# Refining a nanobody against a FlgN family protein

The nanobody covers a largely helical surface of its target, a FlgN family protein from Spirochaeta thermophila. Much of this surface lies on the N-terminal helix, where nonpolar and charged side chains sit side by side, and the rest comes from helical stretches later in the chain.

Target sequence: MVVLAHIMERTLEQMVRVVDEMLDLQESLRNALFEREWVEVEEKVTALLEKSQALQMLEEDRTRVYAELLAELELPPDTPLRTALRYIDPPEAQGIEDVAGRLRERLFRVRGLGEVIARYAEASYAAVYACLRDLFPDRFLGGYGKDGRRSQSESSLLIDTRL

Starting nanobody: QVQLQESGGGLVQAGGSLRLSCAASGSVSGIWYSGWYRQAPGKQRELLASITDRGRTSYADSVKDRFTISRDNAKNTVYLQINSLKPEDTAVYYCNSYILSTSLSIGEYWGQGTQVTVSS

In silico complex, binder last:
């Protein structure tokens, strides 16, 4: 009981550390986009993808540890964390609850900043494309179609924030 | 790959002491928990002592005051000092650890065991 609760808390803490690193990288990426430092943009996107992969591995571990914890508590495997915490000794339960709250808050921040970055990147590409269309209007109308810059997509760097 | 290896067992006279070691090797980032167990023939494993990465220790009543668990993070090693040994302490001693790998994967590991035999 105490072991799996400790491992659960430590796993969540490691996830918070990775998400904090992602927030720092997102800020750097936003600045690089603003300054049009395209090499730095590529470097920051690559680093964010690596952190996203690490976070996904930790989420898989968190899920496995939580399932084992529920089994030891003799609770159904779909039991919400808030319900399960009622069956854990108060010091351990409080530790898990506190770090889970910190993780949820940081994940919302990563998601929000990711949306800001995506919209800024889309706007920057649109401006460049509009300049090209003004310089070469006949070629772009005939060969490229009117929506040639449609590939700006939602970020999928984040896991589900509903812990 | 992460591996655990116990060492330090052997034959010792009653009243003697041994220091058991549990070394984690390979892609280790940190040992979050370690426990020492023993198993005599035909009996279930019993937890003797545990230690977390925050320094919290726990001991079974049967070995309290005779056994001491400690860790050396620089060596990725956990120790069990076993003093005032009695013939009933004869068993295979196992190390169990929860370890964060360098790829940030958490796993539970067991060593192969080390035999402790206490003669009267």
């Amino acid at each position: 009981m105490v072991v799996l609760a400790h491992i659960m808390e430590r796993t969540l803490e490691q996830m918070v550390r990775v998400v904090d690193e992602m927030l720092d990288l997102q800020e750097s990426l936003r600045n690089a986009l603003f300054e049009r430092e395209w090499v730095e943009v590529e470097e920051k996107v690559t680093a964010l993808l690596e952190k996203s992969q690490a976070l996904q591995m930790l989420e898989e571990d968190r899920t496995r540890v939580y399932a084992e914890l529920l089994a030891e508590l003799e609770l159904p495997p779909d039991t919400p964390l808030r319900t399960a915490l009622r069956y854990i000794d108060p010091p351990e339960a409080q530790g898990i609850e506190d770090v889970a709250g910190r993780l949820r808050e940081r994940l919302f921040r990563v998601r929000g900043l990711g949306e800001v970055i995506a919209r800024y990147a889309e706007a920057s590409y649109a401006a460049v494309y509009a300049c090209l269309r003004d310089l070469f209007p006949d070629r772009f109308l005939g060969g490229y179609g009117k929506d040639g810059r449609r590939s700006q997509s939602e970020s999928s760097l984040l896991i589900d924030t509903r812990l | 790959q992460v591996q655990l290896q116990e060492s330090g067992g052997g034959l010792v006279q009653a009243g003697g002491s041994l220091r058991l070691s549990c070394a984690a090797s390979g892609s280790v980032s940190g040992i979050w928990y370690s426990g020492w167990y023993r198993q005599a023939p035909g009996k279930q494993r019993e937890l003797l002592a545990s230690i977390t990465d925050r320094g919290r220790t726990s001991y079974a009543d049967s070995v309290k005051d005779r056994f001491t668990i400690s860790r050396d993070n620089a060596k990725n090693t956990v120790y069990l000092q076993i003093n005032s040994l009695k013939p009933e302490d004869t068993a295979v001693y196992y190390c169990n650890s929860y370890i964060l790998s360098t790829s940030l994967s958490i796993g539970e590991y067991w060593g192969q065991g080390t035999q402790v035999t206490v003669s009267s």

All structures and outcomes here come from computation, and none is measured. Each step alters the best design so far, called the incumbent. Changes are always in the binder, and numbering runs sequentially along each chain, without an antibody scheme.

## Contacts across the three loops

Step 1 combines D53->A in CDR2 with I106->E in CDR3, giving a much poorer predicted binder. In the incumbent, D53 hydrogen-bonds to target H6 and forms a salt bridge with target R10, while the backbone of I106 hydrogen-bonds to target D61 and R64. The variant cannot be placed reliably on the target. Removing the acid beside R10 or adding one beside D61 could each be responsible.

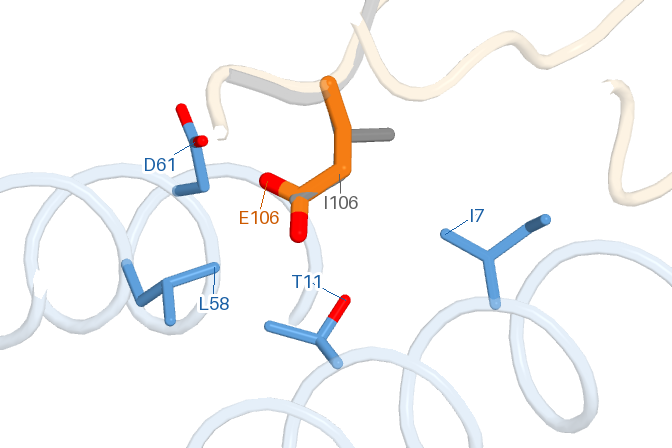
I106->E overlaid on the earlier pose, with the old side chain gray, the new one orange, and target I7, T11, L58 and D61 blue. Each close-up shows one of several predicted models, with close polar atoms joined by dashes; the discussion ignores those that don't recur across predictions.

Step 2, W32->T with Y98->V, is computed to be strongly unfavorable. W32 in CDR1 lies against target I7, R10 and T11, and Y98 in CDR3 covers target V3, L4 and I7. No dependable complex emerges, plausibly because short side chains cannot cover as much helix as aromatic rings do.

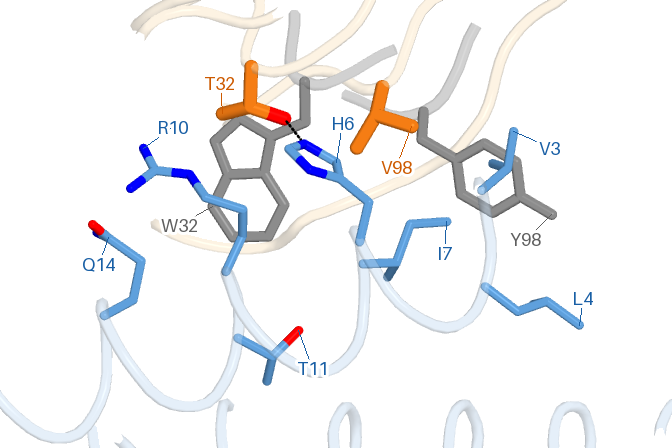
W32->T and Y98->V beside target V3, L4, H6, I7, R10, T11 and Q14.

Step 3 makes W32->Y alone, and the result is a far poorer predicted binder. Its position on the target is uncertain, but aromatic character alone seems insufficient. The larger double ring of tryptophan may be needed to span target I7, R10 and T11. The starting design remains the incumbent.

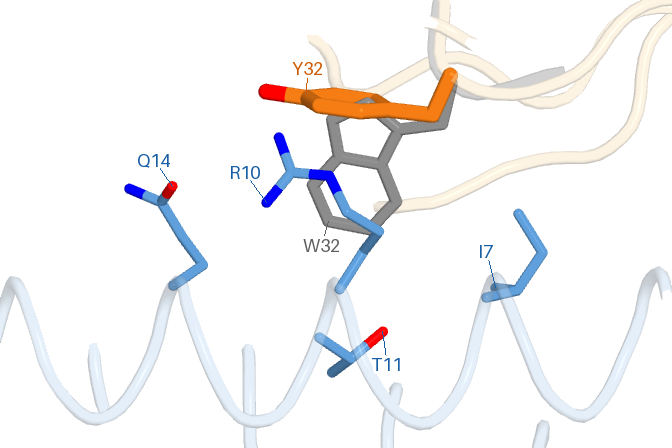
W32->Y overlaid on the earlier pose, near target I7, R10, T11 and Q14.

## The N-terminal helix and its surroundings

In step 4, the CDR2 change R54->F is computed to be strongly favorable. Arginine forms salt bridges with target E9 and E13, but also holds its positive charge close to target R10. Phenylalanine gives up those bridges and rests against target H6 and R10. Relief from repulsion, together with the new packing, probably outweighs the lost charge pairs, which often contribute little when exposed to water. F54 is carried forward.

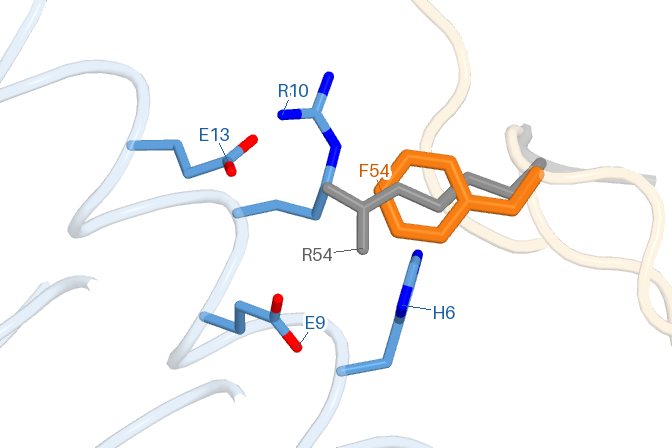
R54->F among target H6, E9, R10 and E13.

Step 5 pairs Y33->S in CDR1 with L104->S in CDR3 and yields a much poorer predicted binder. In the incumbent, Y33 touches target V3 and L104 touches target L58. Small, polar serines would likely weaken both nonpolar contacts, although there is no trustworthy model of the complex to show this.

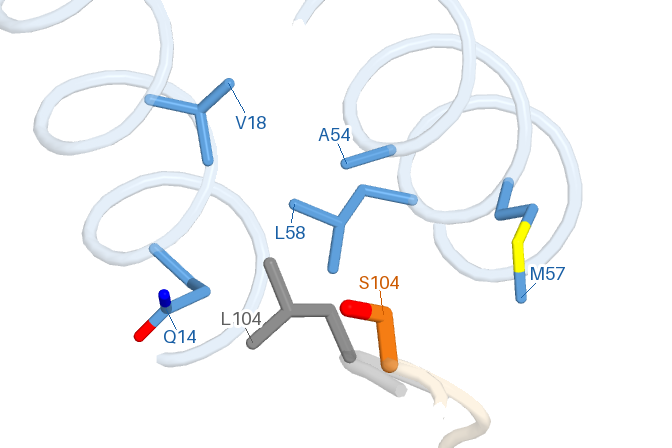
L104->S overlaid on the earlier pose, facing target Q14, V18, A54, M57 and L58.

With D53->E, step 6 leaves predicted binding essentially unchanged. Glutamate keeps the hydrogen bond to target H6 and the salt bridge to target R10, though it no longer packs against R10. Elsewhere, binder R56 loses its salt bridge to target E92, and binder L100 loses contact with target Q14. An acid of either length appears to serve, and the incumbent keeps D53.

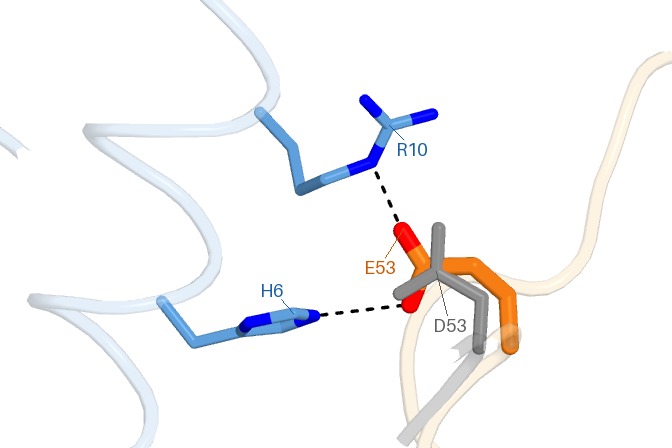
D53->E next to target H6 and R10.

Step 7 introduces W32->R and Y33->F, a pair computed to be highly unfavorable. The variant has no well-defined placement. Arginine would replace a broad ring with a positive charge near target R10, which looks more disruptive than removing a hydroxyl near target V3, but the two effects are not separated.

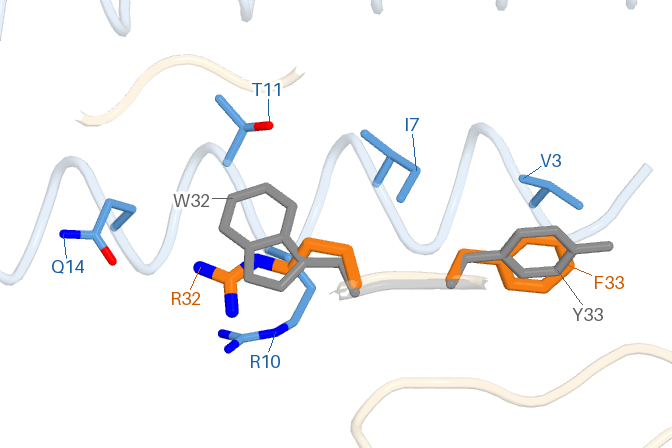
W32->R and Y33->F overlaid on the earlier pose, with target V3, I7, R10, T11 and Q14.

D53->Y and Y98->V, in step 8, make a far poorer predicted binder. The first removes the acid that pairs with target R10, and the second removes the ring covering target V3 and I7. With no reliable complex, and Y98->V never tried alone, the loss cannot be assigned to either.

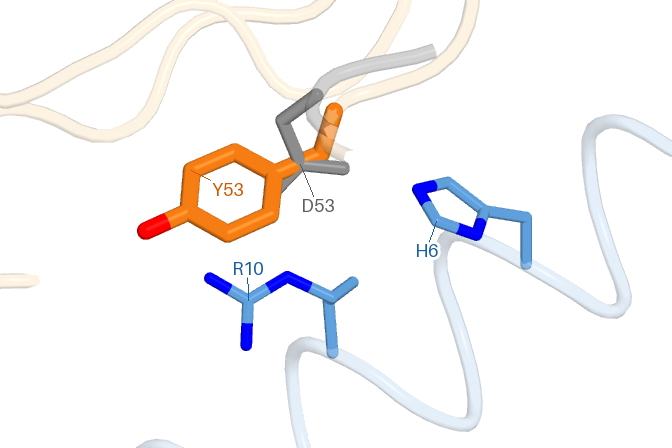
D53->Y overlaid on the earlier pose, beside target H6 and R10.

## Around target D61, H6 and V3

Step 9 changes two CDR3 neighbors, S105->T and I106->V, and produces a better predicted binder. S105 only grazes target M57 and D61, and threonine adds an equally light touch on target R64. V106 retains the packing and backbone hydrogen bond with D61, but lacks the bond to R64 in this model. These small shifts do not explain the gain or single out one change. Both join the incumbent.

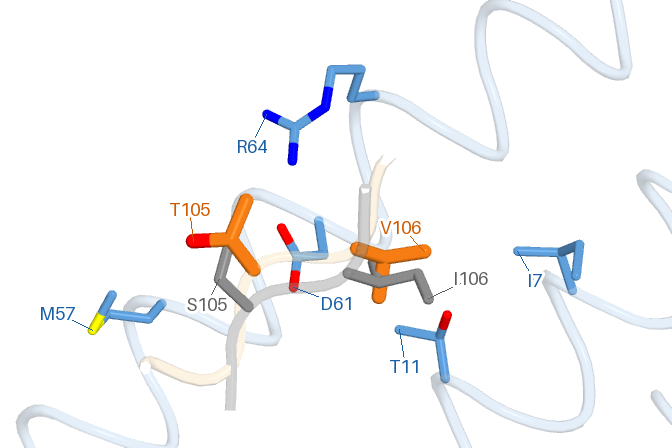
S105->T and I106->V with target I7, T11, M57, D61 and R64.

For step 10, D53->H with F54->L is computed to be very unfavorable. Both positions face target H6 and R10 in the incumbent, and the variant finds no convincing fit. Histidine cannot supply the negative charge of aspartate, and leucine lacks the flat face of phenylalanine, so either or both may contribute.

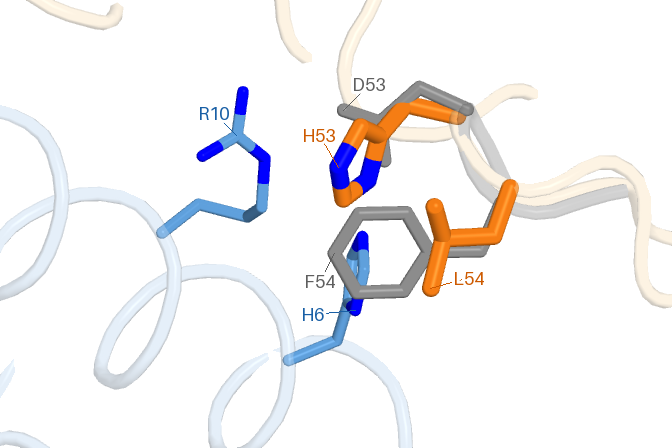
D53->H and F54->L overlaid on the earlier pose, against target H6 and R10.

The single change Y33->M in step 11 gives a much poorer predicted binder. Tyrosine leans on target V3, while the contacts of methionine cannot be established. Because methionine is also hydrophobic, the result suggests that something more specific matters, perhaps a rigid ring that also supports the shape of CDR1.

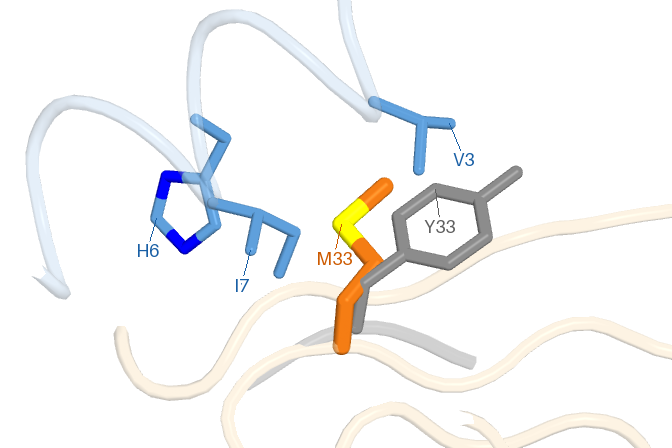
Y33->M near target V3, H6 and I7.

Step 12, T105->G, is computed to be strongly unfavorable. Locally little differs, since glycine still brushes target M57 and D61 and loses only a faint contact with target R64. However, binder L104 next door loses its packing against target A54 and L58. Glycine's flexibility may loosen the loop, so a residue with little contact of its own can matter by positioning its neighbor.

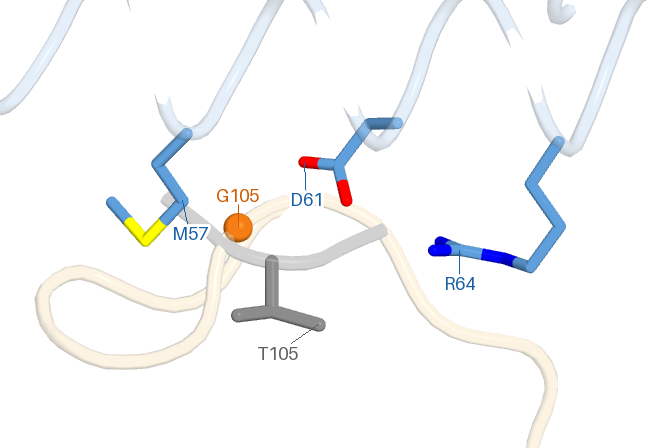
T105->G beside target M57, D61 and R64.

In step 13, V106->R results in a far poorer predicted binder. Valine sits against target D61 and hydrogen-bonds to it through the backbone. Arginine might seem a natural partner for that acid, yet no credible complex is obtained. Its long, charged side chain may not fit where the backbone approaches the target so closely.

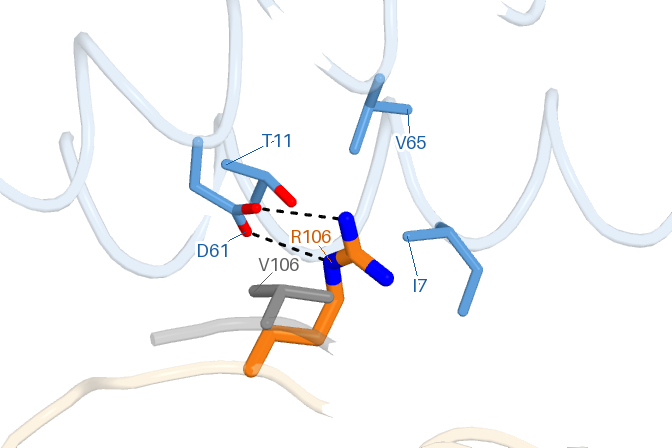
V106->R among target I7, T11, D61 and V65.

Step 14 combines Y33->H with F54->D, and the pair is computed to be highly unfavorable. The bound arrangement is uncertain, but both changes put more polar groups at packing sites, one by target V3 and the other by target H6 and R10. Any attraction between the new aspartate and R10 is apparently too little to rescue the pair.

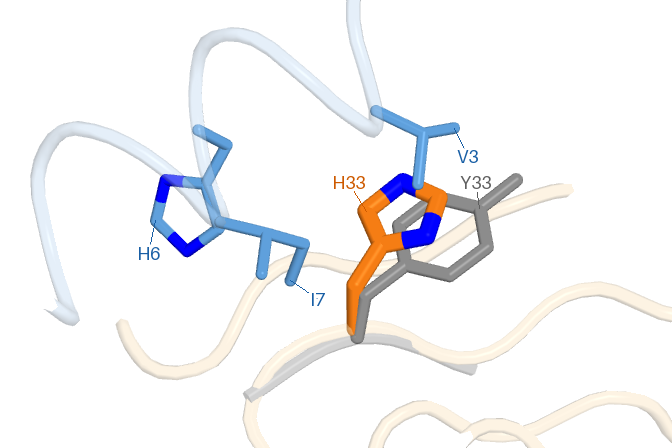
Y33->H overlaid on the earlier pose, with target V3, H6 and I7.

## CDR3 at target A54 and L58

Step 15 makes L104->Y, and the variant is a better predicted binder. Tyrosine keeps leucine's contacts with target A54 and L58 and also reaches target Q14 on the N-terminal helix. The larger side chain probably helps by bridging the two helical stretches, and it is kept.

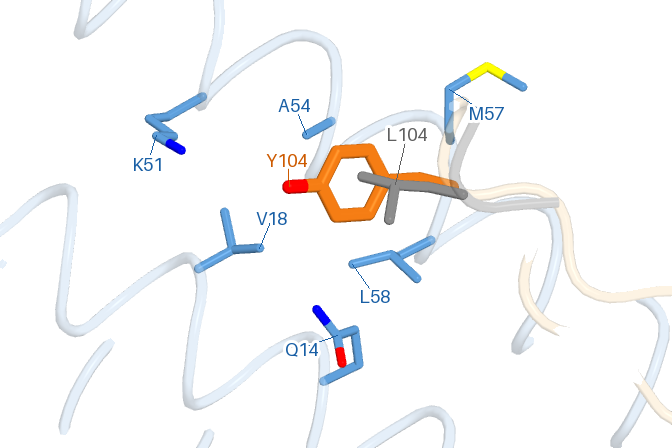
L104->Y surrounded by target Q14, V18, K51, A54, M57 and L58.

## The interface as a whole

The best design carries R54->F, L104->Y, S105->T and I106->V. It is a much better predicted binder than the starting nanobody, and its interface is modelled with confidence.

Final nanobody: QVQLQESGGGLVQAGGSLRLSCAASGSVSGIWYSGWYRQAPGKQRELLASITDFGRTSYADSVKDRFTISRDNAKNTVYLQINSLKPEDTAVYYCNSYILSTSYTVGEYWGQGTQVTVSS

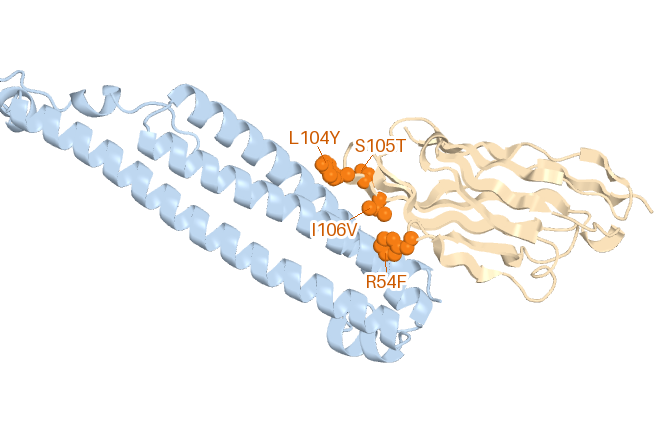
The final complex, with the target pale blue, the binder pale orange, and side chains that differ from the start as orange spheres.

Along the target's N-terminal helix, the predictions favor broad aromatic side chains. Binder W32 covers target I7, R10, T11 and Q14, binder Y33 meets target M1 and V3, and binder Y98 covers target V3, L4 and I7, although Y98 is never tested alone. At target H6 and R10, they favor an acid at binder position 53 beside phenylalanine at 54.

In CDR3, they favor tyrosine at 104 to span the helices, followed by the compact, branched pair T105 and V106. In the final model, the V106 backbone hydrogen-bonds to both target D61 and R64.

The predictions argue against replacing binder W32 or Y33, against glycine at 105, and against arginine at 54 or 106. Losing the acid at 53 or adding one at 106 also looks risky, though that evidence comes only from paired changes.